The target is an integrase SAM-like N-terminal domain-containing protein from Acidobacteriota.

Target sequence: MPGQKLVEYLMPFLLHLAASGLTKKTIQKRVDNVWVLRAEIIRKFQETPRLRKKSVTEIINALLENDGPLLYHSDSEEQQRSFESTCRKLRRHLTDSSARPESTH

Starting nanobody (numbered sequentially along the chain, not by an antibody scheme): QVQLQESGGGLVEAGGSLRLSCLGSGLISSFLIVGWFRQAPGKEREFVASIVPSSGSTNYADSVKGRFTISRDNAKNTVYLQMSSLKPEDTAVYYCAGLNRRGDLVWGQGTQVTVSS

Co-folded model of the target and the binder:
């Protein structure tokens, strides 16, 4: 199950969000959007089990290609836009960090 | 939900040491990760150090490596930040924060550290 691996993979971005100069409420909203993305990844594994053979990096990059997936259960365009904004920031963070060695911890 | 409260801040001379404490109102092992952050006047908040309470695995910002040590005592529900070789640029409000299993980021109130030259 990729759930724990997803948390570990996303943790550097979550710490980056916590270090931002934004309000704690805004930070939490962005953290919530990261958890929505994690839930969407888990749902895709349930729909297409062969994706379990791909790396976490491959799956996340594919989902972030167009600013994240369309949320099936979103009740508002504002929620979708907020989610997409977080996905763009995550994509940028992953792109910037790909030229650096990963932490061994 | 477990709450966090910082203590141990104060005024210290450059080159000195100070230990900050982050006390949980319950089990700190209930957090996926606990970290220290700091914010100096006019600057963005920055990451200082983190610890995974279950494994003891740590991570540090480059600016504090070799001078600061994060640790935990699960029996006392406390995470510590031992700061040594303090510099005036370490002056900031220090915050403890934890990411709980429900995905919520729990913040303490902050504690002031002032390093005089």
């Amino acid at each position: 199950m990729p759930g724990q691996k997803l948390v570990e993979y996303l943790m550097p971005f979550l710490l980056h969000l916590a270090a931002s100069g934004l309000t704690k409420k805004t930070i939490q909203k962005r953290v919530d959007n990261v958890w929505v993305l994690r839930a969407e990844i888990i749902r895709k594994f349930q729909e297409t089990p062969r994706l379990r053979k791909k790396s976490v990096t491959e799956i996340i990059n594919a989902l972030l290609e167009n600013d994240g997936p369309l949320l099936y259960h979103s009740d508002s365009e504002e929620q979708q836009r907020s989610f997409e904004s977080t996905c763009r920031k995550l994509r940028r963070h992953l792109t910037d960090s790909s030229a650096r060695p990963e932490s061994t911890h | 939900q477990v709450q966090l409260q910082e203590s141990g801040g104060g005024l210290v001379e450059a080159g000195g040491s100070l230990r900050l404490s982050c006390l949980g109102s319950g089990l700190i092992s209930s957090f996926l990760i606990v970290g220290w952050f700091r914010q100096a006047p006019g600057k963005e908040r920055e990451f200082v150090a983190s610890i995974v309470p279950s494994s003891g695995s740590t991570n540090y910002a480059d600016s504090v490596k070799g001078r600061f040590t994060i640790s935990r005592d699960n029996a006392k529900n406390t995470v510590y930040l031992q700061m040594s070789s303090l510099k005036p640029e370490d002056t900031a409000v220090y915050y403890c924060a934890g990411l709980n299993r429900r995905g919520d980021l729990v913040w303490g109130q902050g504690t002031q550290v002032t390093v005089s030259s």

All structures and effects on binding described here are computed by a structure prediction model, and are best read as plausible estimates rather than measurements.

Candidate 1 introduces N59E into CDR2 of the starting nanobody, the initial template, and comes out behind in the prediction. The binder's Asn59 has no persistent contact with the target, yet with glutamate in its place the model cannot position the nanobody reliably. No lost side-chain contact accounts for this. The added negative charge may be unwelcome here, but that is only an inference.

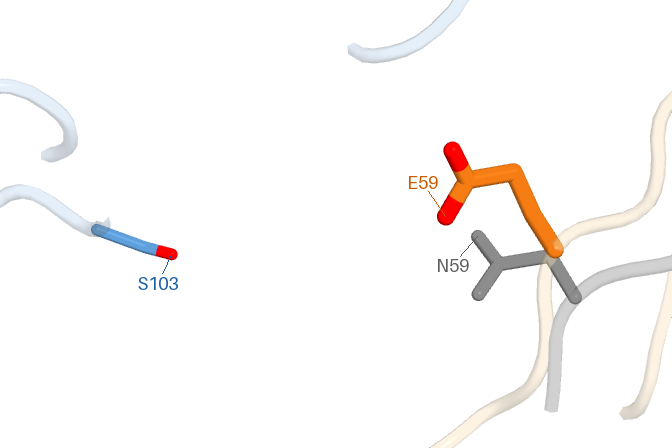
N59E near target Ser103, with the old side chain in gray, the new one in orange and target residues in blue. Dashes in these pictures mark polar contacts in a single prediction; the text counts only contacts that most of the models share.

Candidate 2 carries L99G in CDR3, a mutation predicted to be deleterious. In the template, Leu99 lies against Met11 and Trp35 of the target, joining two hydrophobic side chains that are far apart in sequence. Glycine has no side chain to cover this surface and also makes the loop more flexible. The candidate has no well-defined binding mode, which suggests that the interface depends on nonpolar bulk at position 99.

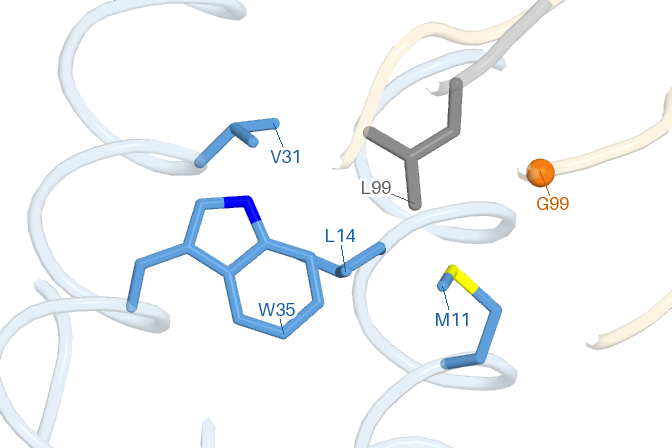
L99G with target Met11, Leu14, Val31 and Trp35.

Candidate 3, with T58D in CDR2, is predicted to be neutral. Neither threonine nor aspartate engages the target consistently, so the new charge presumably faces solvent. Elsewhere, the binder's framework residue Arg45 loses its contact with target Ala19, at no evident cost. The starting design remains the template.

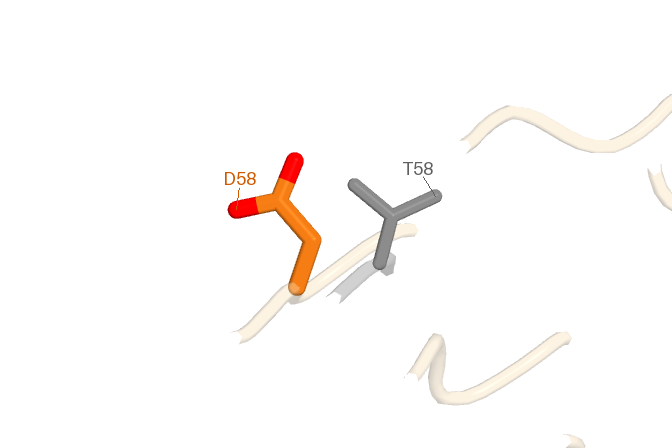
T58D, with no target residue near enough to be drawn.

The CDR3 mutation G103A makes candidate 4 inferior by the score. The backbone of the binder's Gly103 forms hydrogen bonds with target Gln28 and Trp35, and with alanine the placement of the nanobody becomes uncertain. An added methyl group might disturb the local loop geometry that these bonds require, although there is no dependable structure in which to check this.

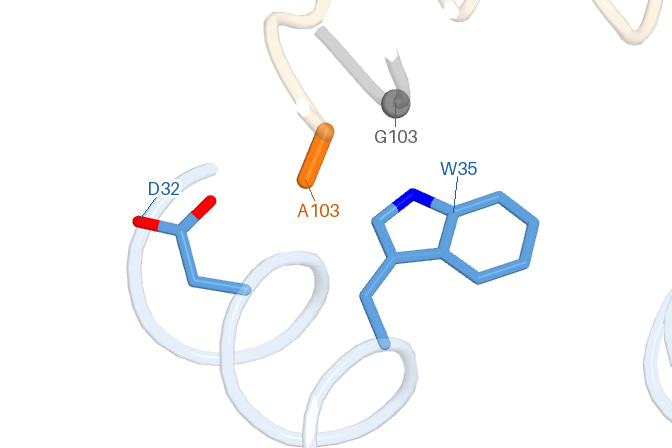
G103A with target Asp32 and Trp35.

Candidate 5 combines N59T in CDR2 with L105V in CDR3 and falls behind the template in the prediction. Asn59 has no lasting target contact to lose, whereas Leu105 rests on target Ala18 and hydrogen-bonds to target Gln28 through its backbone. The double mutant is not docked with any certainty. The shorter, β-branched valine may reach Ala18 less well, but the effect cannot be assigned to either mutation alone.

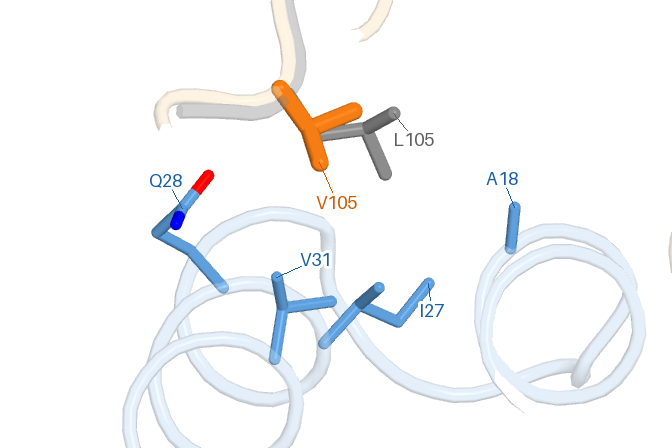
L105V, overlaid on the template's pose, with target Ala18, Ile27, Gln28 and Val31.

Candidate 6 pairs the CDR3 mutations G103P and D104E and comes out ahead in the prediction. Pro103 retains the backbone hydrogen bond to target Gln28. The bond that glycine made to target Trp35 is gone, but the proline ring now lies against both Trp35 and Val31, adding nonpolar contact. At the next position, the binder's Asp104 sat close to the like charge of target Asp32, while Glu104 avoids that approach and only grazes Gln28. The binder's Arg45 also loses contact with target Ala19. Better packing and reduced repulsion are both plausible explanations, and this candidate does not separate them. It becomes the template, with both mutations carried forward.

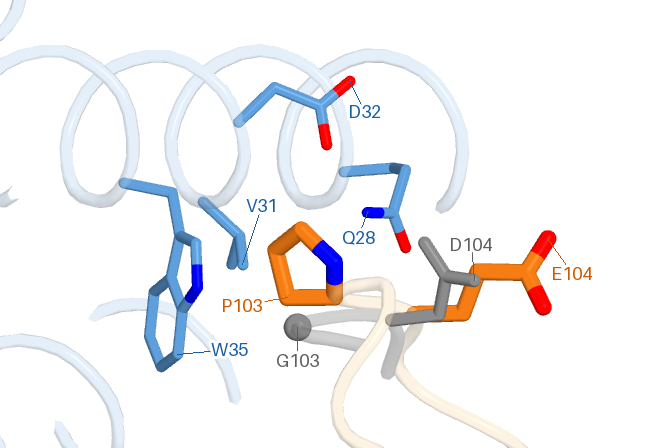
G103P and D104E with target Gln28, Val31, Asp32 and Trp35.

Candidate 7 applies the reversion P103G while keeping Glu104, and is inferior by the score. Glycine again makes backbone hydrogen bonds to target Gln28 and Trp35, but the ring's contacts with Val31 and Trp35 disappear. This comparison isolates a contribution from proline, whose nonpolar packing appears to be worth more than the recovered hydrogen bond. Its restricted backbone may also hold the loop in a suitable shape, which could explain why proline is favored where alanine was not.

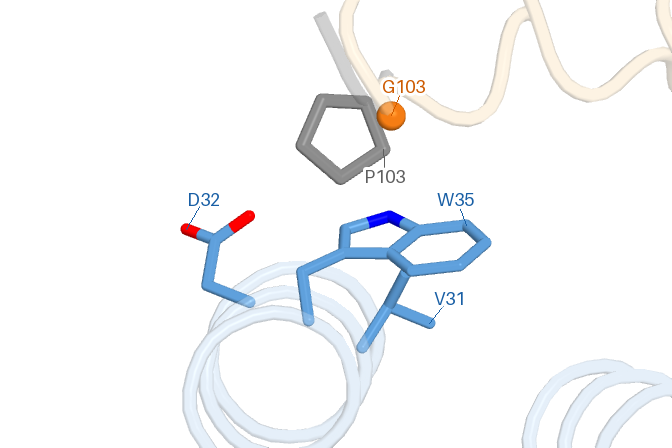
P103G with target Val31, Asp32 and Trp35.

In candidate 8, P103H is predicted to be strongly deleterious. The compact ring that fits against target Val31 and Trp35 gives way to a larger, more polar side chain, and the model no longer settles on a binding mode. Histidine probably suits the space poorly, and it lacks the backbone constraint of proline. Pro103 stays in the template.

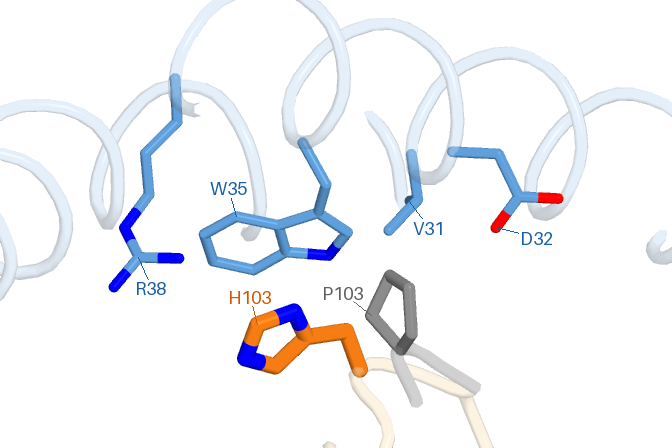
P103H with target Val31, Asp32, Trp35 and Arg38.

Candidate 9 introduces N59R in CDR2 and is superior by the score. In the current template, Asn59 just brushes target Leu15. The longer arginine extends along the same helix, making light contact with Glu8, Met11, Pro12 and Leu15, and the binder's Ser50 gains a contact with Leu15 as well. A positive charge near target Glu8 may be favorable, which would also fit the earlier result with glutamate. No salt bridge is evident, however, so the electrostatic explanation is tentative. Arg59 is carried forward in the new template.

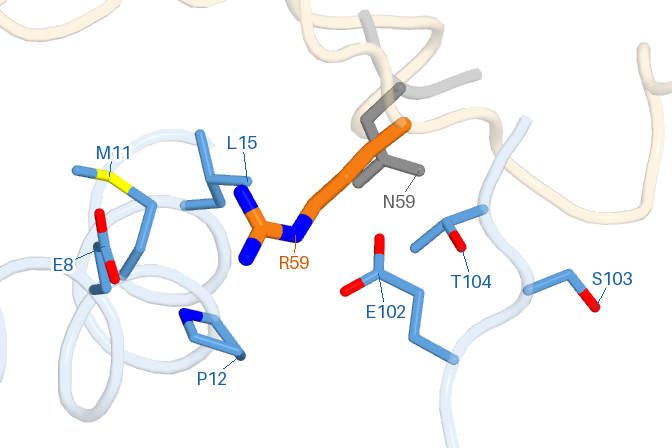
N59R with target Glu8, Met11, Pro12 and Leu15, along with Glu102, Ser103 and Thr104.

With R59W, candidate 10 comes out far behind in the prediction. Tryptophan makes closer contact with target Met11 and also meets Pro101 near the target's C-terminus, but it gives up arginine's light contacts with Glu8, Pro12 and Leu15. These changes alone do not explain so large a drop. The position seems to prefer a flexible, positively charged side chain to a rigid aromatic one, even when the latter finds nonpolar partners.

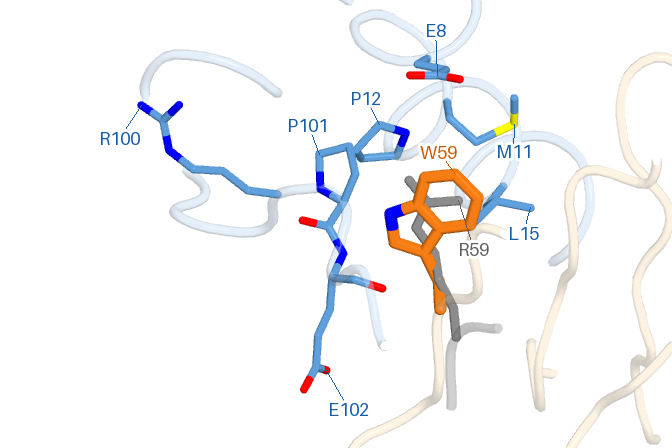
R59W with target Glu8, Met11, Pro12 and Leu15, along with Arg100, Pro101 and Glu102.

Candidate 11 makes the reversion E104D in CDR3 and is level with the template by the score. Either acidic residue has only a glancing contact with target Gln28, and in this background aspartate does not resume its close approach to target Asp32. Together with the reversion at position 103, this points to proline as the main source of the gain in candidate 6. The template keeps Glu104.

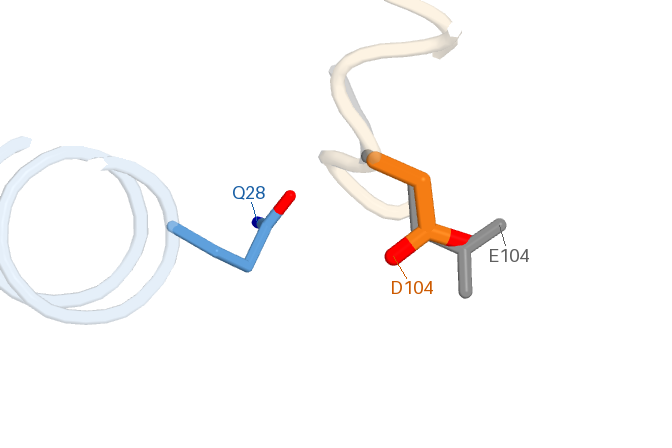
E104D with target Gln28.

In candidate 12, the CDR3 mutation L99Y is predicted to be beneficial. Leu99 contacts target Trp35 in the current template, whereas tyrosine lies against target Leu14 and Val31 and forms a hydrogen bond to the backbone of Leu14. The nanobody shifts on the target, and its Arg45 loses hydrogen bonds to the backbone of target Ala18 and Ser20. The backbone of the binder's Leu105 also loses its bond to target Gln28. Tyrosine's ability to span the hydrophobic surface between two helical segments, while supplying a polar anchor, apparently outweighs these losses. This candidate becomes the template.

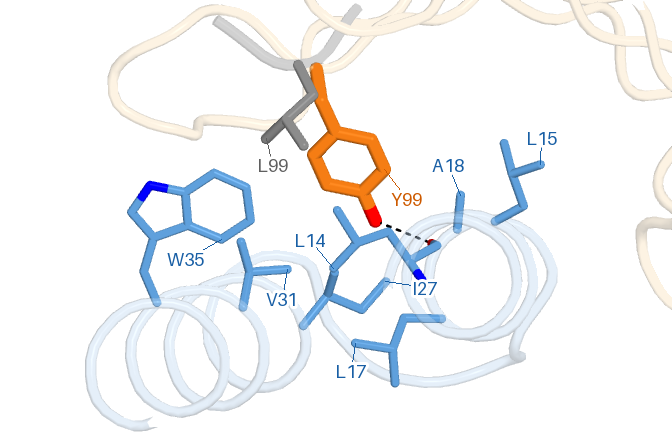
L99Y with target Leu14, Leu15, Leu17, Ala18, Ile27, Val31 and Trp35.

Candidate 13 carries S55G in CDR2, with a neutral predicted effect. Neither serine nor glycine makes a sustained contact with the target, so removing the side chain takes nothing from the interface. The mutation is not retained.

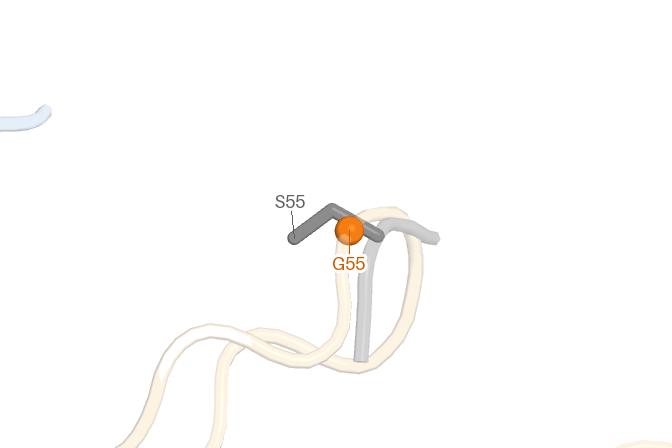
S55G, with no target residue within drawing range.

Candidate 14, bearing L105W in CDR3, is inferior by the score. Leu105 contacts target Ala18. Tryptophan keeps that contact, extends to target Leu14 and Leu15, and hydrogen-bonds to the Leu14 backbone. At the same time, the binder's Tyr99 loses its own bond to that backbone, and the binder's Ile33 moves from Leu15 to Leu14. The indole thus appears to compete for a site that tyrosine already serves, so a side chain with more contacts of its own can still give a poorer predicted interface.

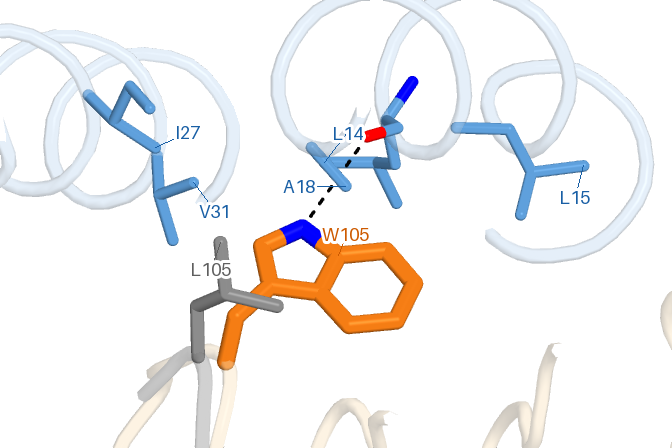
L105W with target Leu14, Leu15, Ala18, Ile27 and Val31.

Candidate 15 combines S55G with L105W and comes out behind in the prediction. Gly55 stays clear of the target. Trp105 again covers target Leu14, Leu15 and Ala18 and takes over the backbone hydrogen bond from Tyr99, while the binder's Ile33 again trades Leu15 for Leu14. The nanobody also shifts, and its Arg45 regains a bond to the backbone of target Ala18, which does not make up the deficit. The two single mutants implicate tryptophan as the cause, and the template is unchanged.

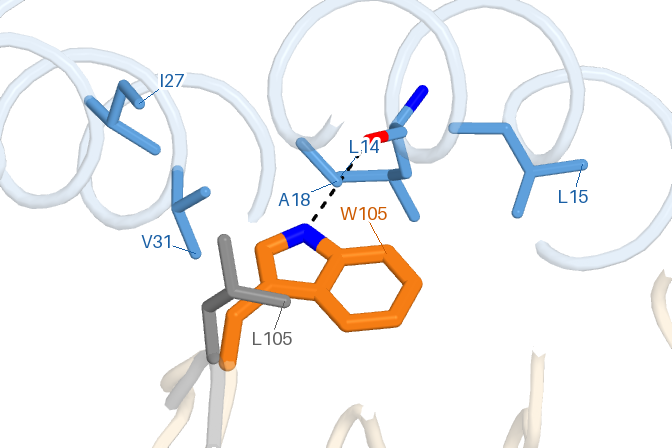
L105W in the double mutant, with target Leu14, Leu15, Ala18, Ile27 and Val31.

For candidate 16, Y99S is predicted to be strongly deleterious, and no reliable complex emerges. Serine keeps a hydroxyl group but is presumably too short to reach the backbone of target Leu14, and it has no ring to lay against Leu14 and Val31. As with glycine earlier, the result suggests that the binder needs a large, mostly nonpolar side chain at this position.

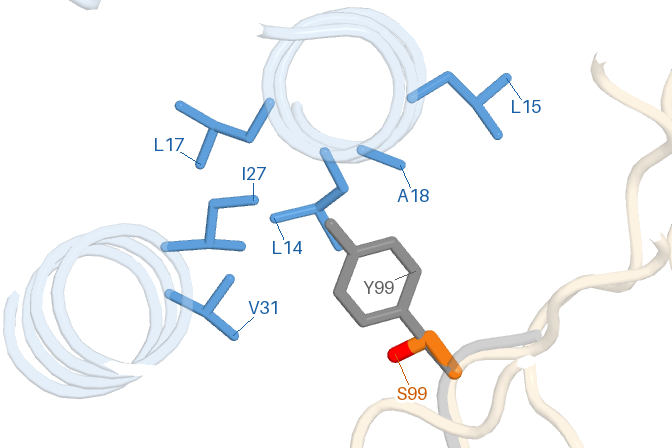
Y99S, superimposed on the template's pose, with target Leu14, Leu15, Leu17, Ala18, Ile27 and Val31.

The best design overall is candidate 12, which carries N59R, L99Y, G103P and D104E. It comes out far ahead of the starting nanobody in the prediction, and its interface is modelled with confidence.

Final sequence: QVQLQESGGGLVEAGGSLRLSCLGSGLISSFLIVGWFRQAPGKEREFVASIVPSSGSTRYADSVKGRFTISRDNAKNTVYLQMSSLKPEDTAVYYCAGYNRRPELVWGQGTQVTVSS

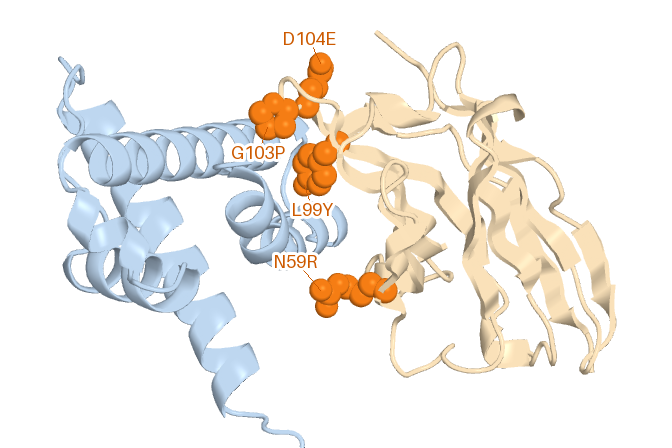
The final complex, with the target in pale blue, the nanobody in pale orange and the side chains that differ from the start as orange spheres.

The predictions favor a binder that covers the largely hydrophobic helical surface formed by target Met11, Pro12, Leu14, Leu15, Ala18, Ala19, Val31 and Trp35. In the framework, Phe37 meets target Ala18 and Ala19, Phe47 meets Leu15 and Trp107 meets Ala18. In CDR1 and CDR2, Leu32 lies against target Trp35, Ile33 against Met11 and Leu15, Ser50 against Leu15 and Val52 against Met11. These binder positions are not varied here, so their individual importance is untested.

Among the varied positions, the predictions favor tyrosine at 99, which covers target Leu14 and Val31 and bonds to the Leu14 backbone, and proline at 103, which fits against Val31 and Trp35 while keeping a backbone bond to Gln28. Position 105 is best served by leucine over target Ala18, and position 59 by a long, basic arginine, which rests on target Pro12 in the final model. The substitutions tried at 55 and 58, and the choice of acidic residue at 104, make little difference. The predictions argue against small residues at 99, against replacing Pro103 with glycine, alanine or histidine, against glutamate or tryptophan at 59, and against a bulky residue at 105 that intrudes on the site held by Tyr99.